User: The target is a STAS domain-containing protein from Shewanella.

Target sequence: MLEFVTQGDRCKLVGELSQQAVVQHWPKVDGLIGNQVNNLDLSGLIYSDTAGIALLIHLCGLATQAGRTLTLHSAPAQLQKLIGLYDLQDFFVEEAQ

Starting nanobody, numbered sequentially: QVQLVESGGGSVQAGGSLRLSCAASGTTLSNYNIGWFRQAPGKEREGVAALFTLFGLTYYADSVKGRFTVSLDNAKNTVYLQMNSLKPEDTALYYCAATSRRGPLSFPPGEYDYWGQGTQVTVSA

Modelled complex:
């Protein structure tokens, strides 16, 4: 199960970012993250797979089309391994560098 | 040396279709993100479509969404832009562009390293 916890311009993702979650949310992906949200906090994710990463990248692309930048923060260790495997470091940042 | 060559442009009546091709040499396009851009006389170059090849994610300008489709043929190392339901305002010189960056997709031309010479599309009423 995947939850979205929004406070101001930040949204925290909590739970599993899996293929099942992606299929569930994809029909409404254009509005999945509010227009005021510029920061996703990934620290609450306990699992992600390749489909989950594709969703995150897609959300960044949608923000870019709208003239905004969506920044992905605090990826947990399991997700960092996938990020490194696909060479996607440029999409992800550490909090408060 | 990476080279991009567009083809498939031409003249068509409004409501018609064209398919543009962007053939690459000196690299494998599946390692790149690809953009299609267009420029009408007296206007700024604008992004039309983008393809994030790693996951097959596509993005379109609002003016072409639902009418244009970008795709990649790995075997031919060629990206296509299928243009349906063409309108006179689609008249422009069309460019393909590529970048090896894995960063977020955008339409600014500055994000793209390699460019073709362009192919003309003319849509008459």
């Amino acid at each position: 199960m995947l939850e979205f916890v929004t406070q101001g311009d930040r949204c925290k993702l909590v739970g599993e970012l899996s293929q099942q979650a992606v299929v569930q949310h994809w029909p409404k992906v254009d509005g999945l993250i509010g227009n005021q949200v510029n920061n996703l906090d990934l620290s609450g994710l306990i699992y992600s797979d390749t489909a989950g990463i594709a969703l995150l990248i897609h959300l960044c692309g949608l923000a870019t089309q709208a003239g905004r930048t969506l920044t992905l923060h605090s990826a947990p260790a399991q997700l960092q391994k996938l990020i490194g495997l696909y060479d996607l470091q440029d999409f992800f940042v550490e909090e408060a560098q | 040396q990476v080279q991009l060559v567009e083809s498939g442009g031409g003249s068509v009546q409004a409501g018609g279709s064209l398919r543009l091709s962007c053939a690459a040499s000196g690299t494998t396009l599946s390692n790149y993100n690809i953009g299609w851009f267009r420029q009408a006389p007296g206007k700024e170059r604008e992004g039309v479509a983008a393809l994030f090849t790693l996951f097959g994610l596509t993005y379109y300008a609002d003016s072409v969404k639902g009418r244009f489709t970008v795709s990649l043929d790995n075997a031919k190392n060629t990206v296509y832009l299928q243009m349906n339901s063409l309108k006179p305002e689609d008249t422009a010189l069309y460019y393909c562009a590529a970048t090896s960056r894995r960063g977020p997709l955008s339409f600014p031309p500055g994000e793209y390293d390699y460019w073709g010479q362009g192919t003309q599309v003319t849509v008459s009423a």

All structures and effects on binding here are computed, with no laboratory measurement behind them.

Does mutating the nanobody's Leu57 to Phe leave predicted binding unchanged?

Advisor: No, predicted binding goes up. In CDR2, Leu57 lies against the target's Trp26, Ile57 and His58. Phe keeps those contacts and also reaches the target's Ala54, although the nanobody's Phe55 lets go of the target's Ile53 and Leu88. A broad, flat ring probably covers this partly aromatic helical surface better. This mutant becomes the template.

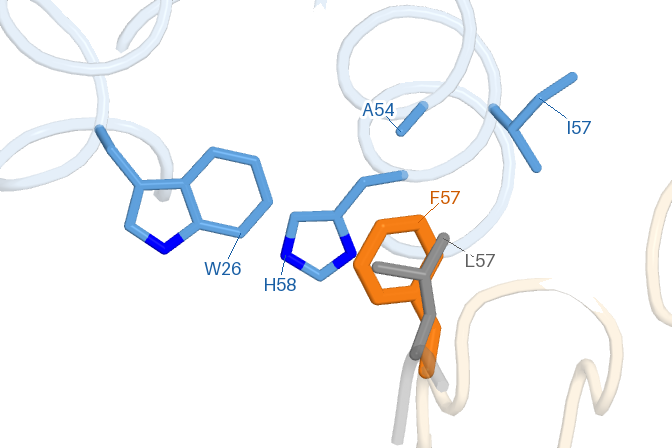
Leu57 to Phe beside the target's Trp26, Ala54, Ile57 and His58, with the old side chain gray, the new one orange and target residues blue. Throughout, dashed lines are the polar contacts of just the one model drawn; only those that persist from model to model count as bonds in the text.

User: Does Leu54 to Ala in the nanobody weaken or strengthen modelled binding?

Advisor: It weakens it sharply. This CDR2 leucine rests on the target's Tyr86 and Leu88, and with Ala the complex has no reliable predicted arrangement. A methyl group is presumably too short to bridge those hydrophobic side chains.

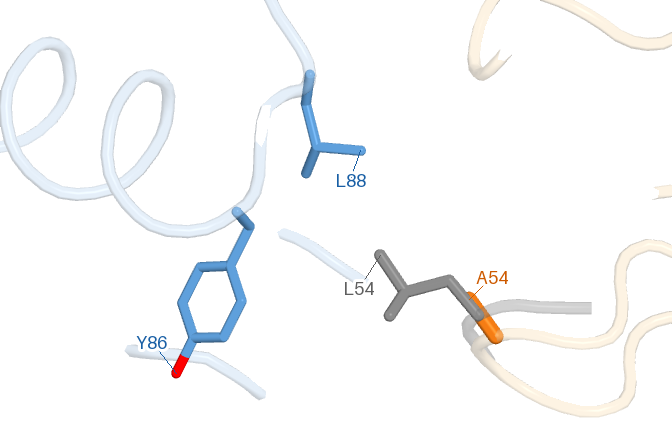
The nanobody's Leu54 to Ala, with the target's Tyr86 and Leu88.

User: Is the Phe55 to Tyr mutant predicted to be a stronger or weaker binder than the template?

Advisor: Much weaker, by prediction. Phe55, also in CDR2, sits against the target's Thr50, Ala54 and Ile57, whereas the Tyr mutant cannot be placed with confidence. Tyr adds only a hydroxyl, so this largely nonpolar patch may lack the room or a hydrogen-bond partner for it.

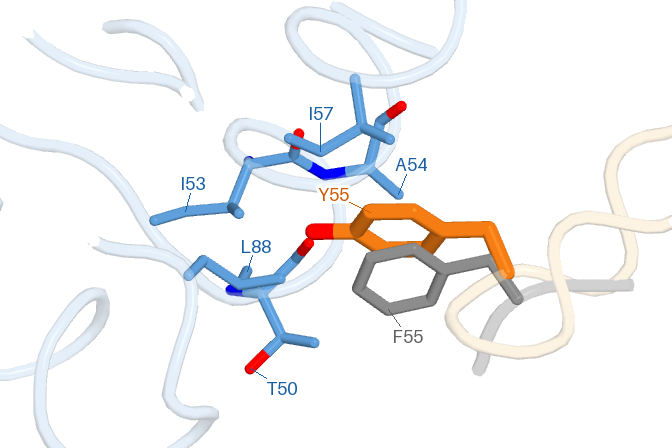
Phe55 to Tyr, laid onto the template's pose, with the target's Thr50, Ile53, Ala54, Ile57 and Leu88.

User: Does Phe55 to Ile leave expected binding as it is?

Advisor: No, expected binding falls steeply, again without a trustworthy pose. Ile is hydrophobic but shorter and branched near the backbone, so it probably cannot reproduce the ring's fit against the target's Thr50, Ala54 and Ile57.

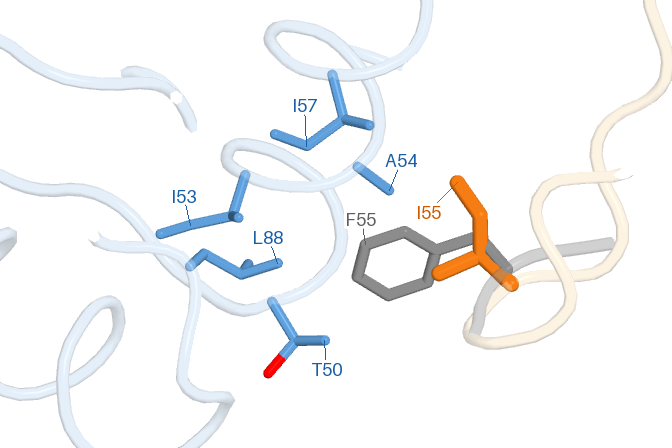
Phe55 to Ile, superimposed on the template's pose, near the target's Thr50, Ile53, Ala54, Ile57 and Leu88.

User: Does the nanobody's Phe57 to Met weaken or strengthen predicted binding?

Advisor: It greatly weakens predicted binding. Phe covers the target's Trp26, Ala54, Ile57 and His58, but Met leaves the docking uncertain. Since leucine held a pose here, the trouble may be methionine's thin, flexible shape as much as the missing ring.

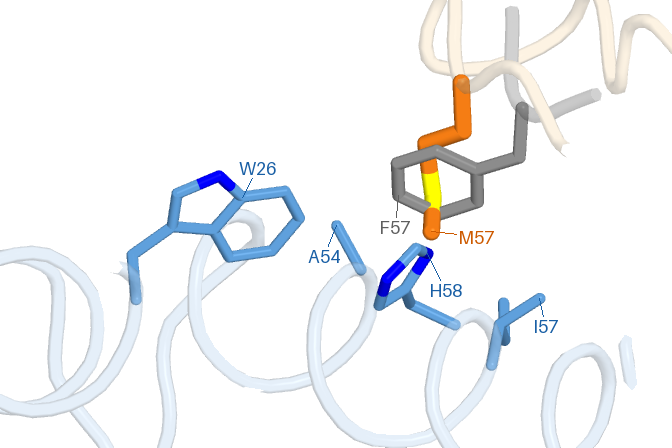
The nanobody's Phe57 to Met, with the target's Trp26, Ala54, Ile57 and His58.

User: Is Pro108 to Ser expected to bind more strongly or more weakly than the template?

Advisor: More strongly, in the prediction. Neither Pro nor Ser at this CDR3 position touches the target consistently, so contacts do not explain the gain. Removing proline's backbone constraint might let the loop settle differently. The template now carries Phe57 and Ser108.

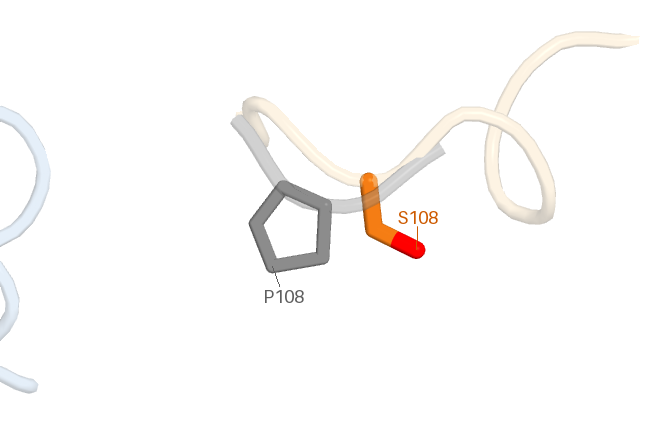
Pro108 to Ser, with no target residue close enough to draw.

User: Does Phe55 to Thr leave modelled binding unchanged?

Advisor: No, modelled binding drops a long way, and no dependable pose emerges. Small, polar Thr is unlikely to cover the target's Thr50, Ala54 and Ile57 as the ring does. Together with Tyr and Ile, it suggests that this spot needs both the shape and the nonpolar character of Phe.

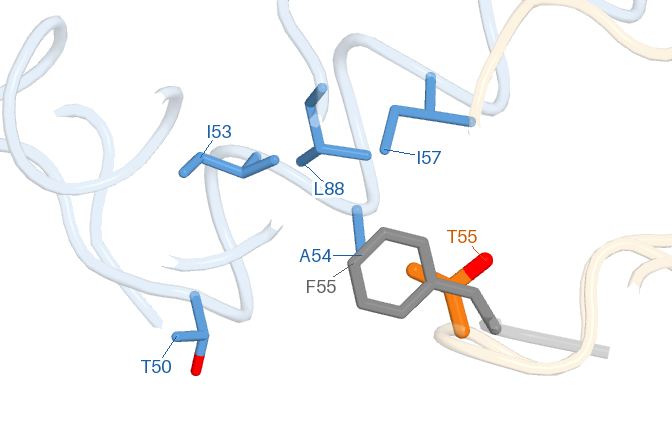
Phe55 to Thr, with the target's Thr50, Ile53, Ala54, Ile57 and Leu88.

User: Does Asn31 to Ser weaken or strengthen predicted binding?

Advisor: Neither; the prediction holds about steady. This CDR1 position has no lasting contact with the target before or after, which fits a neutral exchange of small polar residues. The template keeps Asn31.

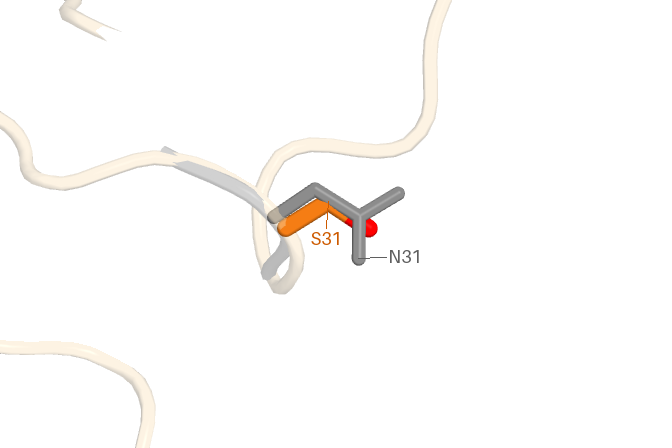
Asn31 to Ser, with no target residue near enough to show.

User: Is the nanobody's Phe57 to Leu mutant a stronger or weaker predicted binder than the template?

Advisor: Weaker, as modelled. Restoring the original leucine preserves contact with the target's Trp26, Ile57 and His58 but gives up its Ala54. This mirrors the first mutation and supports the idea that the ring's extra reach matters. Phe57 stays.

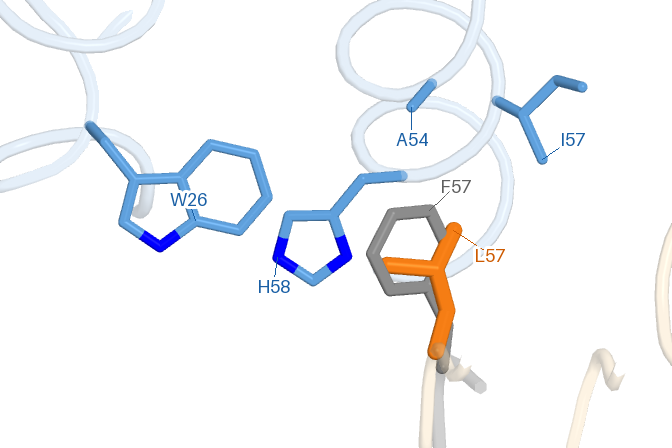
The nanobody's Phe57 to Leu, beside the target's Trp26, Ala54, Ile57 and His58.

User: Does Pro104 to Arg leave computed binding unchanged?

Advisor: No, computed binding rises. Pro104 in CDR3 lies against the target's Asp90 and Phe91, while Arg finds no consistent partner. The nanobody's Leu105 now settles on Phe91, and its Arg102 loses a hydrogen bond to the backbone of the target's Tyr86. The gain may come from the loop rearranging, since the arginine forms no steady salt bridge of its own. Arg104 joins Phe57 and Ser108 in the template.

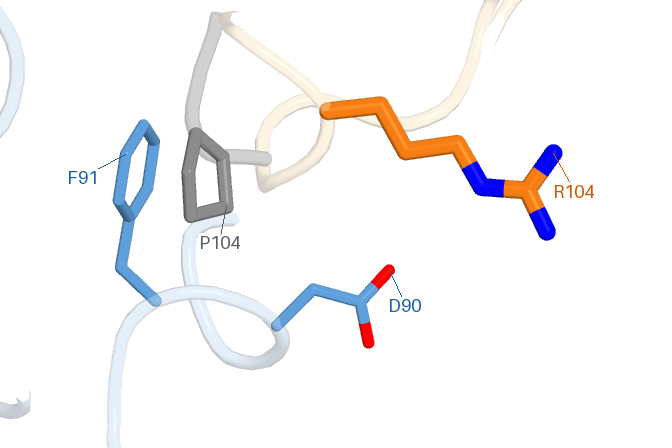
Pro104 to Arg, with the target's Asp90 and Phe91.

User: Does Leu54 to Ile in the nanobody weaken or strengthen expected binding?

Advisor: It weakens expected binding considerably. Ile still meets the target's Tyr86 but no longer Leu88. The nanobody's Phe55 also leaves the target's Thr50, and its Arg102 leaves Leu88. Leu and Ile are the same size, so the position of the branch seems to decide the fit.

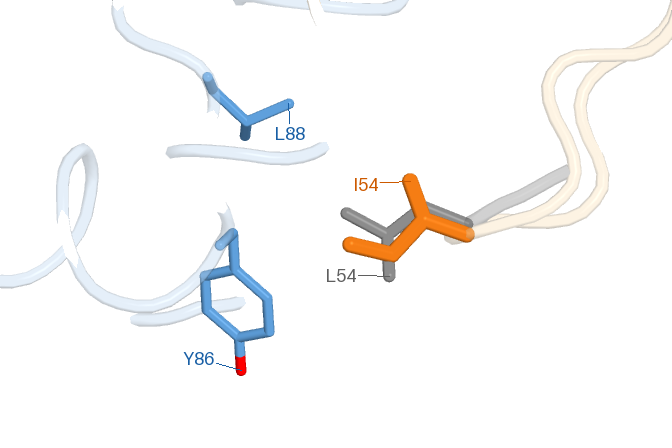
The nanobody's Leu54 to Ile, next to the target's Tyr86 and Leu88.

User: Is Phe52 to Tyr modelled as a stronger or weaker binder than the template?

Advisor: Far weaker, in the prediction. Either ring at this CDR2 position touches the target's Ile57 and Phe91, but the surroundings shift. The nanobody's Arg104 gains contact with Phe91 and hydrogen bonds to the target backbone at Leu70 and Phe91. Meanwhile its Arg101 loses a salt bridge to the target's Asp90, and its Phe55 and Arg102 come off Thr50 and Leu88, respectively. The hydroxyl may disturb a close nonpolar fit, and the new hydrogen bonds do not compensate.

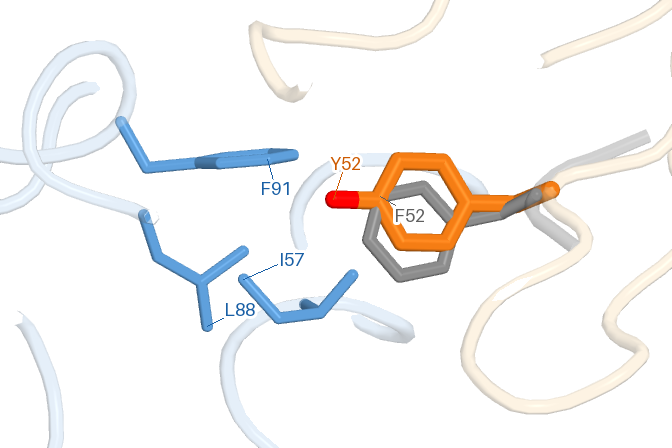
Phe52 to Tyr, with the target's Ile57, Leu88 and Phe91.

User: Does Phe52 to Trp leave predicted binding where it is?

Advisor: No, predicted binding falls heavily. Trp retains the target's Ile57 and Phe91 and adds Leu88. However, the Arg101 salt bridge to the target's Asp90 breaks, and the nanobody's Phe55 and framework Lys65 part from the target's Thr50 and Gln65, respectively. The larger ring probably wedges its neighbors out of place.

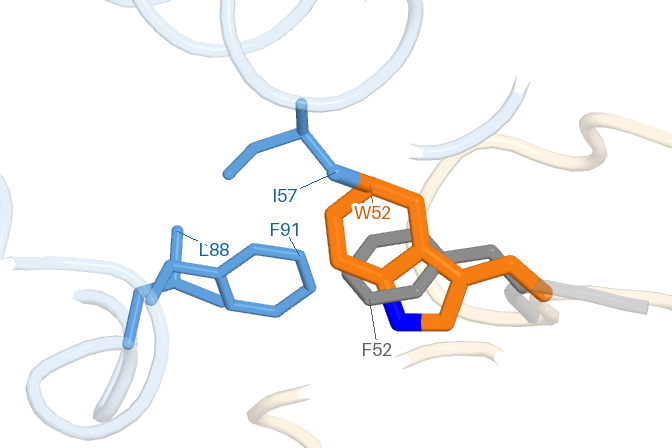
Phe52 to Trp, among the target's Ile57, Leu88 and Phe91.

User: Does Leu105 to Gly weaken or strengthen computed binding?

Advisor: It weakens computed binding by a wide margin. This CDR3 leucine leans on the target's Phe91, while Gly has no side chain to do so, and the nanobody's Arg101 also loses the target's Asp90. Glycine likely both removes a hydrophobic anchor and loosens the loop.

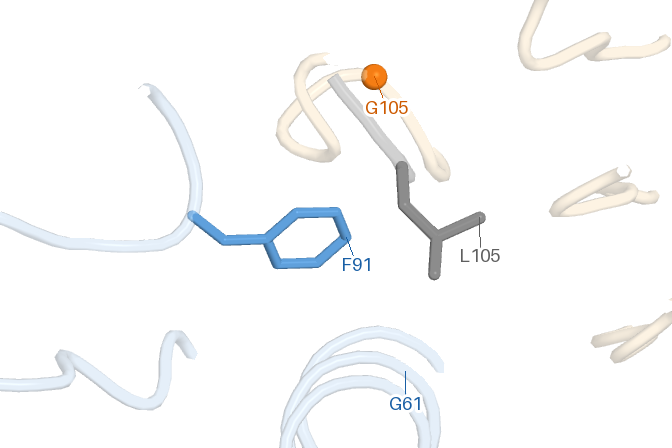
Leu105 to Gly, with the target's Gly61 and Phe91.

User: Is the nanobody's Phe57 to Ser mutant expected to be stronger or weaker than the template?

Advisor: Much weaker, by prediction. In the present template the ring spans the target's Trp26, Ala54 and His58, whereas Ser only grazes His58. The nanobody's Phe55, Lys65 and Arg101 also lose the target's Thr50, Gln65 and Asp90, respectively. A small polar group apparently leaves this surface uncovered and its neighbors unsupported.

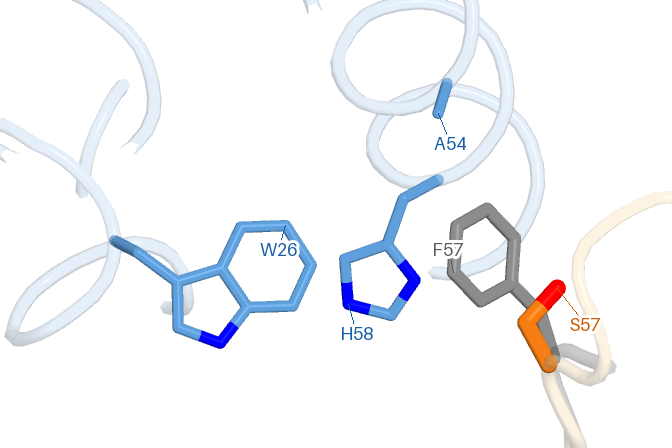
The nanobody's Phe57 to Ser, with the target's Trp26, Ala54 and His58.

User: Does Leu54 to Arg in the nanobody leave modelled binding unchanged?

Advisor: No, modelled binding goes far down. Arg keeps the target's Tyr86 but misses Leu88. The nanobody's Arg102 moves from Leu88 to a salt bridge with the target's Asp87, and its Arg104 hydrogen-bonds to the backbone of the target's Leu70. Its Phe55 and Arg101 lose the target's Thr50 and Asp90, respectively. A long, charged side chain seems ill suited to a hydrophobic site where even Ile fares poorly.

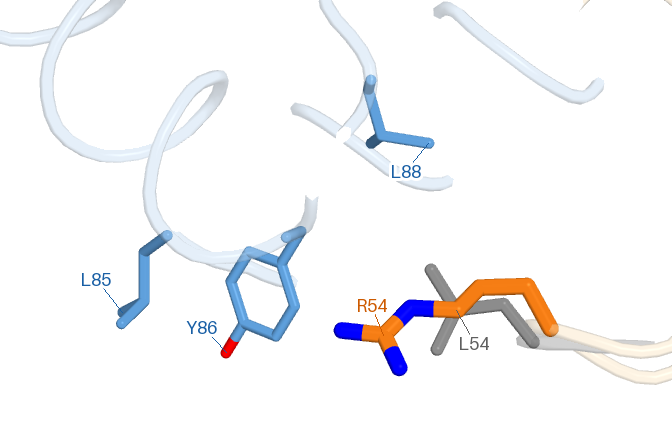
The nanobody's Leu54 to Arg, near the target's Leu85, Tyr86 and Leu88.

User: Does Phe52 to Ile weaken or strengthen predicted binding?

Advisor: It weakens predicted binding, though less than Tyr or Trp does. Ile holds the target's Phe91 but not its Ile57, which the nanobody's Phe57 picks up. The nanobody's Leu105 gains the target's Gly61 and Thr64, while its Lys65, Arg101 and Arg102 lose Gln65, Asp90 and Leu88, respectively. This site appears to tolerate a smaller nonpolar residue better than an enlarged ring.

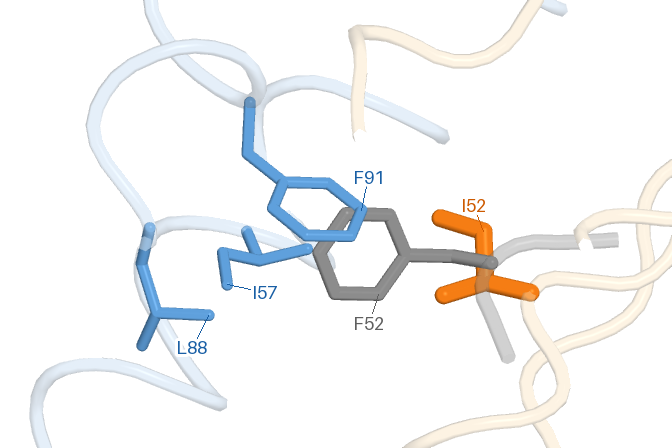
Phe52 to Ile, beside the target's Ile57, Leu88 and Phe91.

User: Is Phe107 to Leu a stronger or weaker binder than the template in the predictions?

Advisor: Weaker, as computed. Phe107 in CDR3 only brushes the target's Thr64 and Gln65, and Leu brushes just Thr64. Such light contact hardly explains the loss, so the ring may also help support the loop.

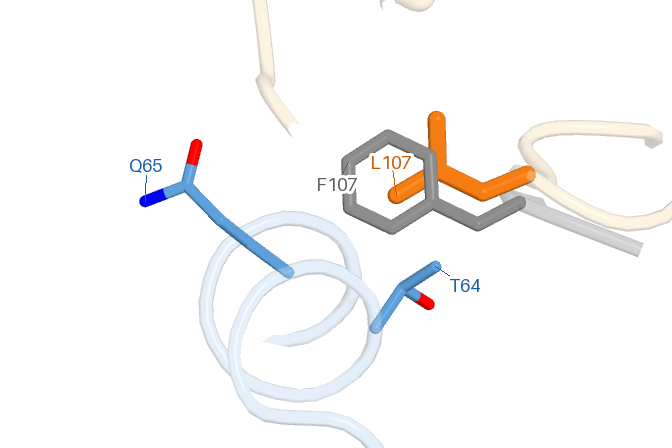
Phe107 to Leu, with the target's Thr64 and Gln65.

User: Does Tyr59 to Ser leave expected binding unchanged?

Advisor: No, expected binding drops sharply. Tyr59 in CDR2 hydrogen-bonds to the target's His58 and lies along His58, Gly61, Leu62 and Gln65. With Ser, no convincing pose is found. Its hydroxyl is probably too close to the backbone to reach His58, and there is no ring to cover the helix.

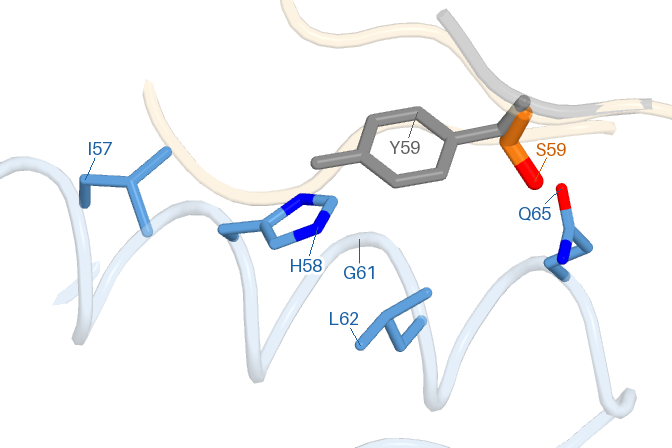
Tyr59 to Ser, laid onto the template's pose, with the target's Ile57, His58, Gly61, Leu62 and Gln65.

User: Which design comes out best, and what does this target want from a binder?

Advisor: The best is the template carrying Leu57 to Phe, Pro108 to Ser and Pro104 to Arg. It is predicted to bind far better than the starting nanobody, with a confidently modelled interface.

Its sequence is: QVQLVESGGGSVQAGGSLRLSCAASGTTLSNYNIGWFRQAPGKEREGVAALFTLFGFTYYADSVKGRFTVSLDNAKNTVYLQMNSLKPEDTALYYCAATSRRGRLSFSPGEYDYWGQGTQVTVSA

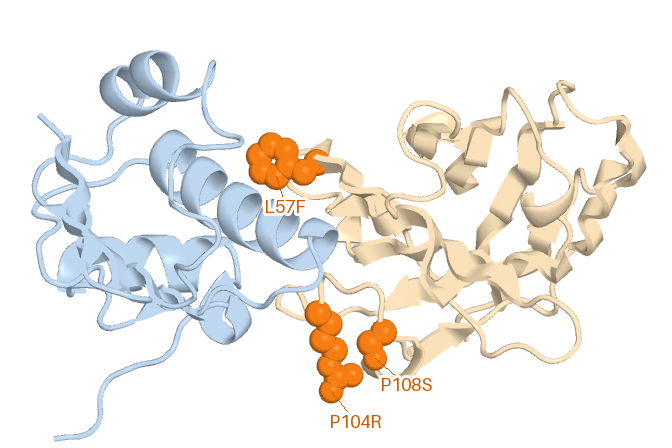
The whole final complex, with the target pale blue, the nanobody pale orange and the side chains that differ from the start as orange spheres.

The predictions favor a closely fitted hydrophobic CDR2 against the target's helices. They prefer Phe52 on the target's Ile57 and Phe91, Leu54 on its Tyr86 and Leu88, Phe55 on its Thr50 and Ala54, and Phe57 across its Trp26, Ala54 and His58. Tyr59 supplies both a ring and a hydrogen bond to the target's His58. The nanobody's framework residues Tyr60 and Lys65 meet the target's Gln65, Tyr60 through a backbone hydrogen bond.

In CDR3, the predictions favor hydrophobic Leu105 on the target's Phe91, a ring at 107, and Arg and Ser in place of the prolines at 104 and 108, probably through effects on loop shape. The nanobody's Arg102 lies on the target's Leu88, and its Arg101 pairs with the target's Asp90. That salt bridge disappears in several poorer mutants, although neither arginine is mutated directly.

The predictions argue against small side chains at the hydrophobic anchors, charge at the nanobody's position 54, an added hydroxyl at 52 or 55, and extra bulk at 52. Even Ile or Met in place of a well-fitted nonpolar residue is costly, so this target appears to select for shape as much as for hydrophobicity.